Editing a nanobody against a bacterial plasmid stabilization protein

The target is a bacterial plasmid stabilization protein: MDKIEKVLKRLSERERDVIKQVLTKLVTGDTKDLHIRKLKGREDIFRVRKGNIRIIYRVEKDSVFVLKIDRRREDTYKF

The starting nanobody, numbered sequentially along its chain, is: DVQLVESGGGLVQAGGSLRLSCAASGFTSYLFQMYWGRQAPGKGREWVSGINDFLDSTAYASSVKGRFTISRDNAKNTLYLQMNNLKPEDTALYYCVKPQEFRIFLNTPPPRNAYWGQGTQVTVSS

Folding the sequences together gives this model.
Amino acid sequence: MDKIEKVLKRLSERERDVIKQVLTKLVTGDTKDLHIRKLKGREDIFRVRKGNIRIIYRVEKDSVFVLKIDRRREDTYKF
Amino acid sequence: DVQLVESGGGLVQAGGSLRLSCAASGFTSYLFQMYWGRQAPGKGREWVSGINDFLDSTAYASSVKGRFTISRDNAKNTLYLQMNNLKPEDTALYYCVKPQEFRIFLNTPPPRNAYWGQGTQVTVSS
Repeated sequence: MDKIEKVLKRLSERERDVIKQVLTKLVTGDTKDLHIRKLKGREDIFRVRKGNIRIIYRVEKDSVFVLKIDRRREDTYKF
Repeated sequence: DVQLVESGGGLVQAGGSLRLSCAASGFTSYLFQMYWGRQAPGKGREWVSGINDFLDSTAYASSVKGRFTISRDNAKNTLYLQMNNLKPEDTALYYCVKPQEFRIFLNTPPPRNAYWGQGTQVTVSS
């Protein structure tokens, strides 16, 4: 079963569009405005964040594999 | 569970056309990431084409580019391969592949953790 498909099915259309934009930028190399961090202890695993969406991915030569997509509930404070 | 059932193969004269279908189930259509592969007699498996509908991207092996077109039907969760101007070297068992890992690039073979169909035979006579 595809874990990424299950997560994307539960997200809103807006959230899926954000993920599409981020993944498209990763494919095209247009990553200057993305918040990308390497995961501690892993040379080939990265995290990209856009809003409350986080994507964990692995880079292997000419391939990028999405490992996990998380949505953080934003802690509410004031309005 | 993922299930993949290919159809549309057959015997065709060189220069002819066939359309292959892959009926797929067990995943959602908006993440329709699939590949076509083939295996000719006495040869290893060859990547033919890939599609990622979420990213609006397709890719083709150089040997089939311009002759083959990958597509899908969103309503039916069905993958297609339109094969035009067929050549004897296109003779192979054609199979569809659903990777278990979401891939961003389509120009490489699918990963080892993938679901494979049983295949449909295409034979191109000279």

All structures and effects below come from a structural model, and however plausible, they are predictions that no experiment has checked.

What happens when L31F puts an aromatic ring in the binder's CDR1? Predicted binding is essentially unchanged. Leu31 rests against the target's helical Glu5 and Leu8, and the longer Phe31 keeps these contacts while also reaching Arg16. The ring fits, but with no evident advantage, so the starting sequence remains the working design.

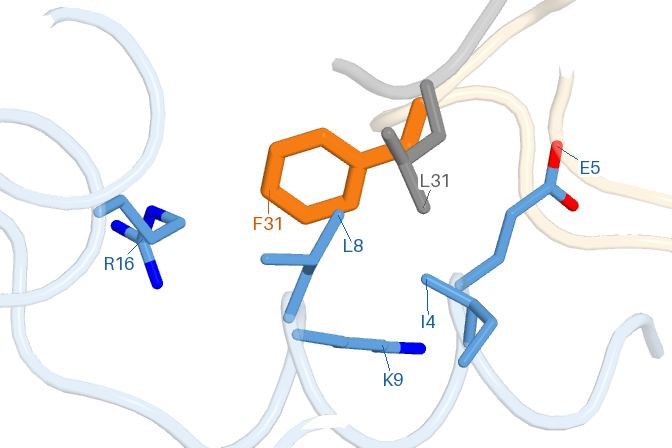
The L31F site near target Glu5, Leu8 and Arg16, with the old side chain in gray, the new one in orange and target residues in blue. In every panel, a dashed line is a polar contact in that particular model; the discussion ignores those that don't recur across predictions.

How does the binder respond to F27I/Q100M, in CDR1 and CDR3? The pair is expected to reduce affinity. Binder Phe27 only grazes target Glu5, and binder Gln100 only grazes target Asp2. The edited binder cannot be placed reliably, so there are no new contacts to interpret and neither edit can be singled out. Both are dropped.

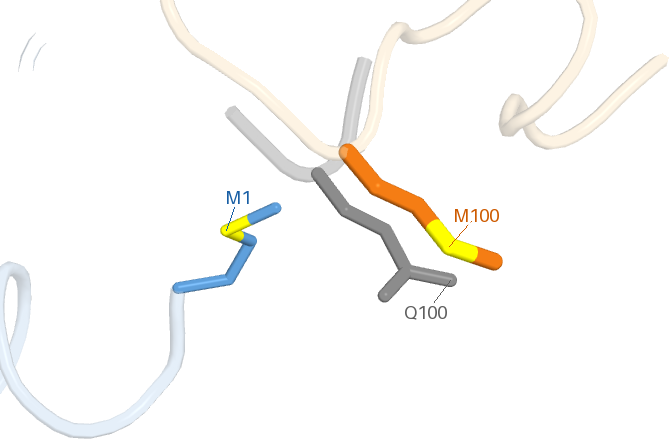
The Q100M edit beside target Met1.

What does F105S do in CDR3? The modelled interaction gets stronger. Phe105 lies against the target's Val27, Ser63 and Val64, whereas the small Ser105 hydrogen bonds to Ser63, a partner that binder Thr108 gives up. In CDR1, binder Thr28 gains hydrogen bonds to target Glu5 as binder Lys98 loses its salt bridge there. A hydroxyl may suit this polar spot on the target's strand better than a bulky ring. F105S enters the working design.

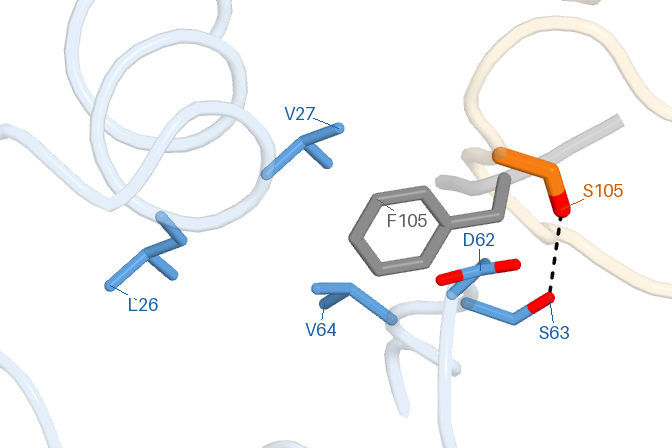
The F105S edit with target Val27, Asp62, Ser63 and Val64.

And if L55E places a charge in CDR2? This variant is expected to be a much weaker binder. Leu55 makes only light contact with target Thr24 at this stage, and with Glu55 the model finds no dependable arrangement of the complex. One possible reason is that a carboxylate is costly to bury near the helix carrying target Leu23 and Val27. Leu55 stays.

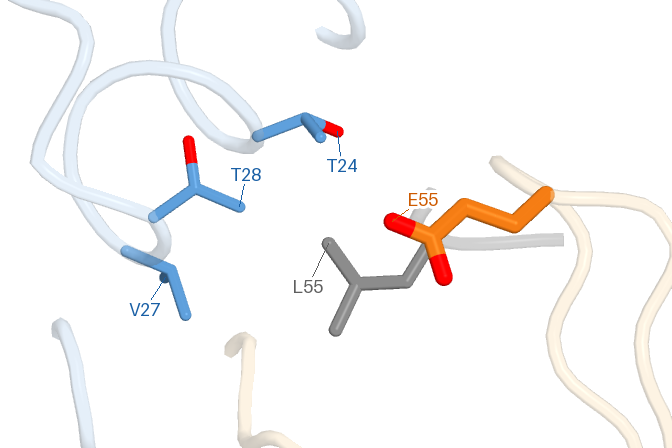
The L55E edit with target Thr24, Val27 and Thr28.

What follows from shortening a CDR1 side chain with L31V? No real change in affinity is expected. Leu31 touches target Leu8, while Val31 touches Glu5 instead. Binder Tyr30 gains contact with target Lys9, and binder Thr28 and Phe32 lose some of their hold on Glu5. Position 31 seems tolerant of hydrophobic side chains of different sizes, and the working design is left alone.

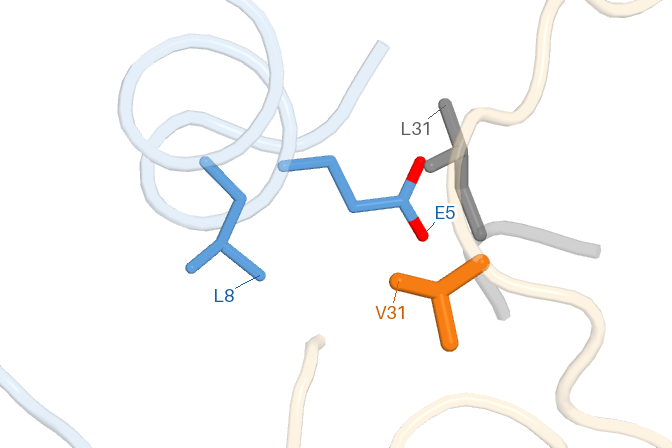
The L31V edit near target Glu5 and Leu8, with the old binder overlaid on the new pose.

What is the effect of Y30R/I104G? Predicted binding is weaker. Neither Tyr30 nor Arg30 has a lasting contact here. In CDR3, Gly104 preserves the backbone hydrogen bond to target Val64 but has no side chain to cover Val27 as Ile104 does, and binder Phe102 loses touch with target Ile4 and Leu8. Lost hydrophobic contact is a likely cause, although the step does not separate the edits. Neither is kept.

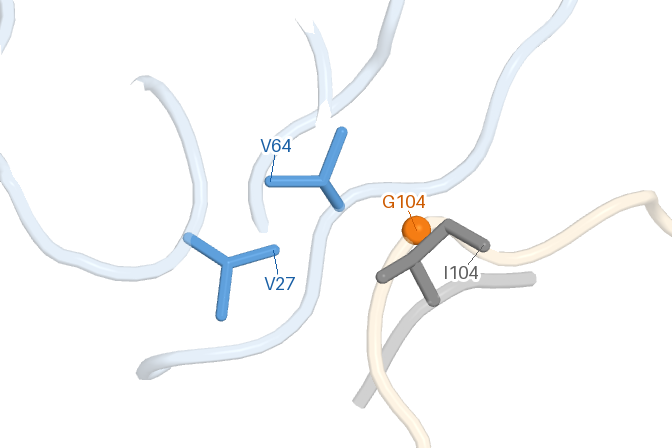
The I104G edit with target Val27 and Val64.

What comes of adding a hydroxyl in CDR3 with F102Y? The edit is expected to enhance affinity. Phe102 sits among the target's Ile4, Leu8 and Val66, its backbone bonded to that of Val66. Tyr102 keeps the backbone bond and the Ile4 contact, leans toward Glu5 and hydrogen bonds to Asp2. Tyrosine plausibly suits this border between hydrophobic and acidic residues because it offers something to each. The working design takes up F102Y.

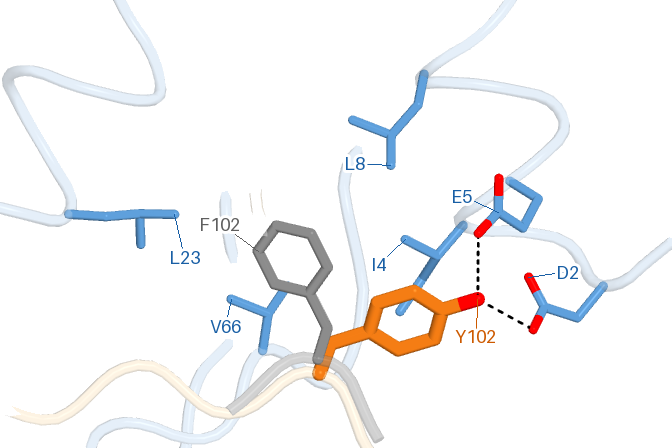
The F102Y edit with target Asp2, Ile4, Glu5, Leu8 and Val66.

How does Y102E fare at the same position? The modelled interaction gets much weaker. Glu102 retains just the backbone bond to target Val66, giving up the ring's contacts with Asp2, Ile4 and Glu5, and the binder settles differently. Salt bridges appear elsewhere, from binder Asp56 to target Lys20 and from binder Glu101 to target Arg58, but evidently do not compensate. A negative charge near Asp2 and Glu5 probably adds repulsion to the loss of the ring. Tyr102 is retained.

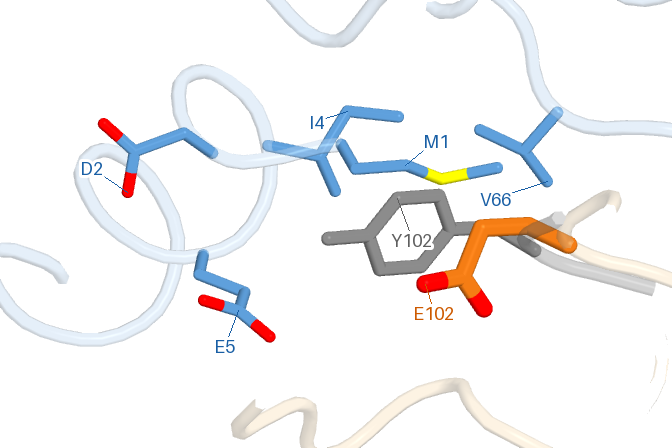
The Y102E edit with target Asp2, Ile4, Glu5 and Val66.

Where does F32Y/R103I lead? The result is expected to be a stronger binder. In CDR1, Phe32 contacts target Leu8 and Val66, while Tyr32 lies against Glu5 and hydrogen bonds to Asp2. In CDR3, Ile103 lacks the hydrogen bond of Arg103 to target Ser63 but stays against Phe65, a natural partner for a hydrophobic side chain. The binder also repositions, and its Thr28 gains a hydrogen bond to target Lys9. The credit cannot be divided, and both edits are carried forward.

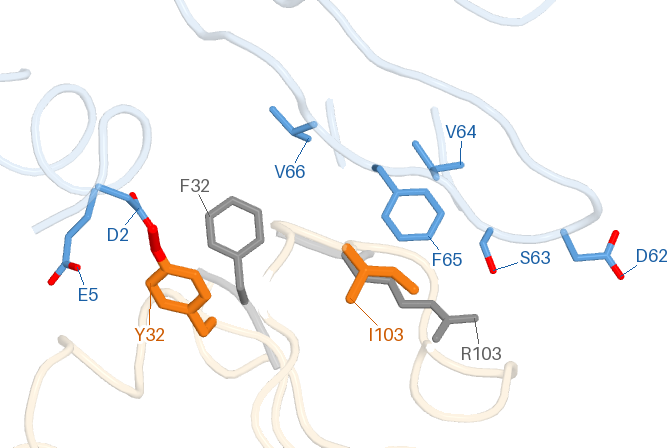
The R103I and F32Y edits with target Asp2, Glu5, Ser63 and Phe65.

What do the CDR3 edits I104V/T108Y bring? The modelled interaction stays about as strong. Ile104 contacts the target's Leu23, Val27, Val64 and Val66, and Val104 keeps only Val27 and the backbone bond to Val64. Thr108 touches target Asp62, but Tyr108 finds no stable partner. Gains elsewhere, such as a hydrogen bond from binder Tyr32 to target Glu5, may offset these losses. The pair is not adopted.

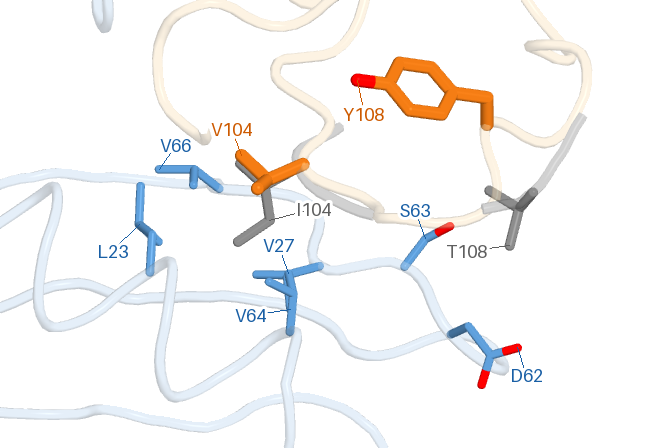
The I104V and T108Y edits with target Leu23, Val27, Asp62 and Val64.

What about I104V alone? It is expected to reduce affinity. Val104 still reaches target Leu23 and Val27 and keeps its backbone bond, but no longer nestles against Val64 and Val66. The binder moves, breaking the hydrogen bonds from its Thr28 to target Lys9 and from its Tyr32 to target Asp2. Isoleucine's extra carbon seems to help fill the space between helix and strand, though the contacts leave unclear why T108Y would mask its removal. Ile104 remains.

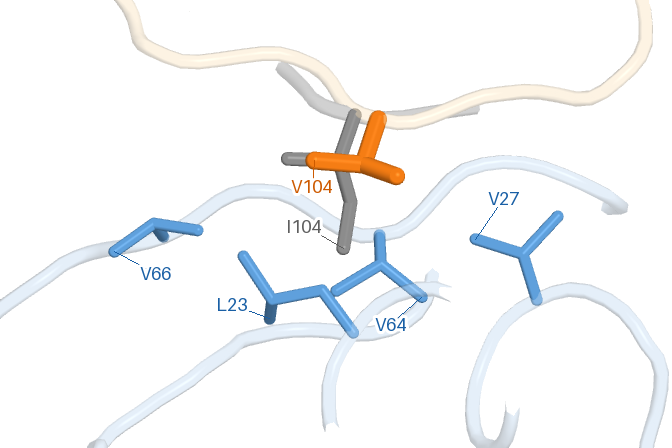
The I104V edit with target Leu23, Val27, Val64 and Val66.

What happens when E101I removes a charge from CDR3? Predicted binding is far weaker. Glu101 forms a salt bridge with target Arg58 and lies against Phe65, and Ile101 keeps only the Phe65 contact. Binder Thr28 and Tyr32 again lose their hydrogen bonds to target Lys9 and Asp2. The acid may help set the position of the whole binder, and the working design keeps it.

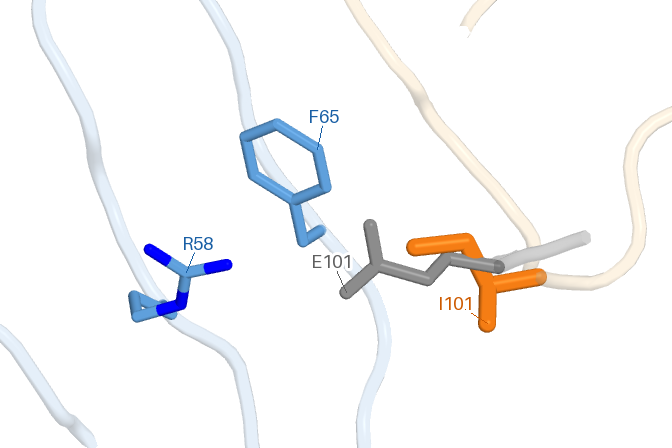
The E101I edit with target Arg58 and Phe65.

How does D56W play out in CDR2? Affinity is expected to stay much the same. Asp56 pairs with target Lys20, whereas Trp56 makes no persistent contact, and other contacts are traded around the interface. This salt bridge appears dispensable, perhaps because an exposed charge pair gains little over being surrounded by water. With no benefit from the edit, Asp56 stays.

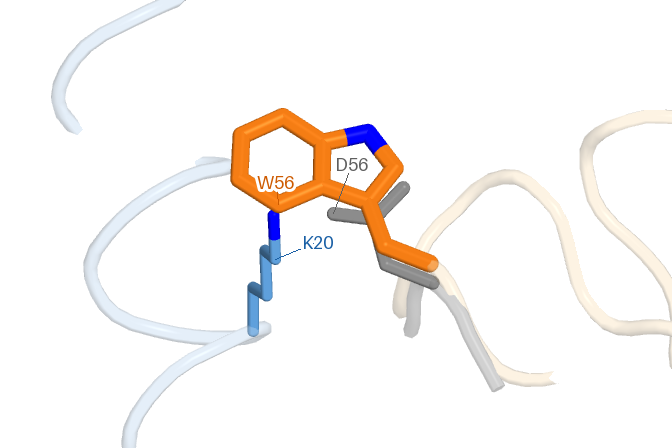
The D56W edit with target Lys20.

What does F27K do at the edge of CDR1? The modelled interaction gets weaker. Phe27 merely brushes target Glu5, and Lys27 merely brushes Asp2. The telling change is next door, where binder Thr28 loses its hydrogen bonds to target Glu5 and Lys9, while the backbones of binder Tyr32 and Gln33 bond to Glu5 instead. Phe27 may support the loop's shape, which would also fit the earlier result with F27I/Q100M. The edit is discarded.

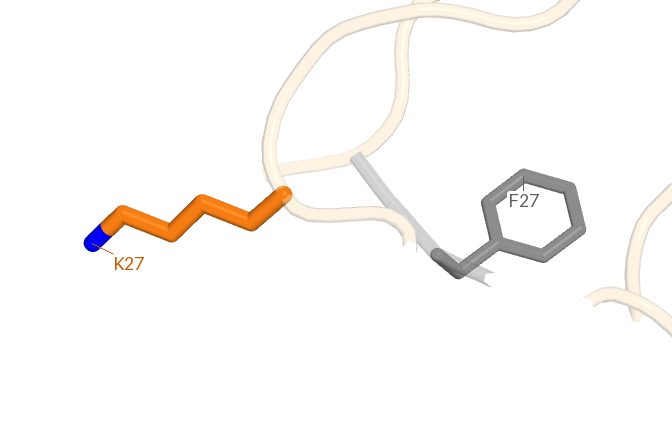
The F27K edit, with the old binder overlaid on the new pose and no target residue near enough to draw.

How does CDR3 take Y102L/P111E? A large drop in affinity is expected. Tyr102 now contacts target Ile4 and Val66, and Leu102 holds on to Val66 and its backbone bond but loses Ile4. Pro111 rests against target Phe65, while Glu111 has no regular partner. Either loss could matter, as could the extra flexibility from replacing a proline, so both edits are set aside without a single culprit.

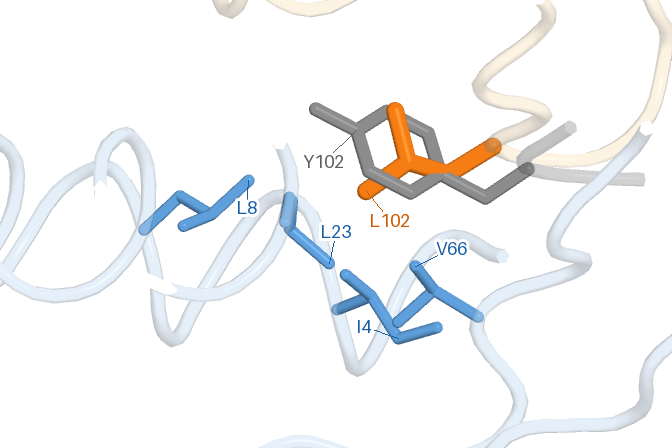
The Y102L edit with target Ile4, Leu8, Leu23 and Val66.

What results from T28V, which swaps a CDR1 hydroxyl for a methyl group? Predicted binding is weaker. The side chain of binder Thr28 hydrogen bonds to target Glu5 and Lys9. Val28 keeps the backbone bond and contact with Glu5 but can make neither side-chain bond. Since the two residues are similar in shape, the hydroxyl is the likely difference, and threonine is kept.

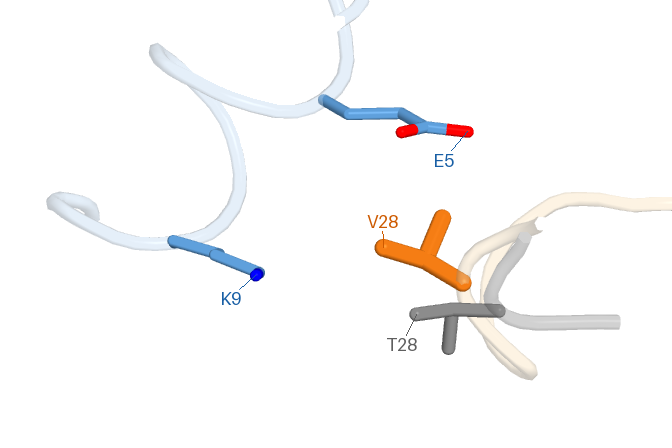
The T28V edit with target Glu5 and Lys9.

What does L31F/A114S do to the working design? The modelled interaction gets stronger. Leu31 contacts target Glu5 and Leu8, while Phe31 spans Leu8, Lys9 and Arg16, whose long side chains offer surface for a ring. Binder Tyr32 gains a hydrogen bond to target Glu5, though binder Ile104 loosens from target Val64 and Val66. In CDR3, neither Ala114 nor Ser114 engages the target. L31F alone was neutral in the starting sequence, so the gain could reflect the changed surroundings, an indirect effect of Ser114, or both. Both edits join the working design.

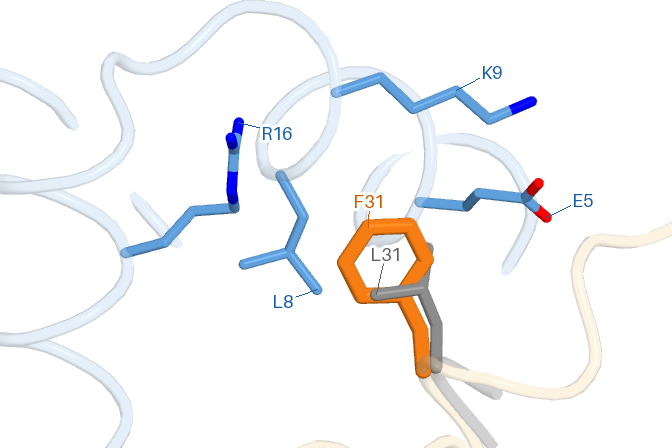
The L31F edit with target Glu5, Leu8, Lys9 and Arg16.

What is the outcome of I104V/L106R in CDR3? This design is expected to be a far weaker binder. Val104 keeps the contacts of Ile104 with target Leu23, Val27 and the Val64 backbone, and Arg106 touches Val27 as Leu106 does. Farther away, binder Thr28 loses its side-chain hydrogen bonds to target Glu5 and Lys9. A charge beside hydrophobic Val27 may compound the cost of valine, but the local contacts do not explain so large a drop. Neither edit is carried forward.

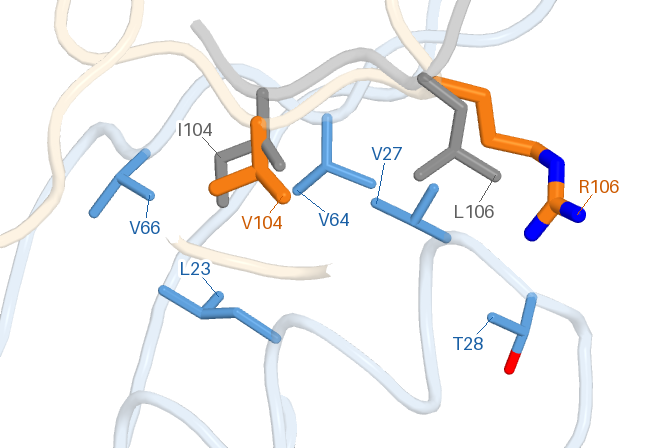
The I104V and L106R edits with target Leu23, Val27, Thr28 and Val64.

The best design overall carries L31F/F32Y/F102Y/R103I/F105S/A114S, and its predicted binding is far stronger than that of the start, with a confidently modelled interface. Its sequence is: DVQLVESGGGLVQAGGSLRLSCAASGFTSYFYQMYWGRQAPGKGREWVSGINDFLDSTAYASSVKGRFTISRDNAKNTLYLQMNNLKPEDTALYYCVKPQEYIISLNTPPPRNSYWGQGTQVTVSS

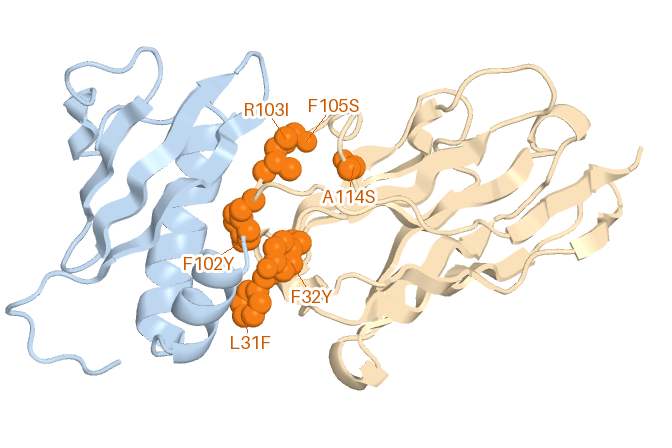
The whole final complex, with the target in pale blue, the binder in pale orange and side chains that differ from the start as orange spheres.

For this target, the predictions favor a CDR3 whose backbone pairs with the strand at target Val64 and Val66, with tyrosine at binder position 102 against target Ile4 and Leu8, and isoleucine at 104 against target Leu23 and Val27. They also favor an acid at 101, although its salt bridge to target Arg58 is not evident in the final model, and a small polar residue at 105 beside target Ser63. Hydrophobic Ile103 against target Phe65 and Leu106 against target Val27 fit well, but neither was tested alone.

In CDR1, the predictions favor keeping Phe27 and the hydroxyl of Thr28, which bonds to target Glu5 and Lys9. Tyr32 also engages Glu5, and position 31 accepts several hydrophobic side chains. In CDR2, Phe54 and Leu55 cover the target helix from Arg16 to Leu23, while Asp56 appears replaceable. The changes to avoid are an acid at 55 or 102, a shorter side chain at 104, loss of the acid at 101, and edits that disturb the hydrogen bonds of binder Thr28.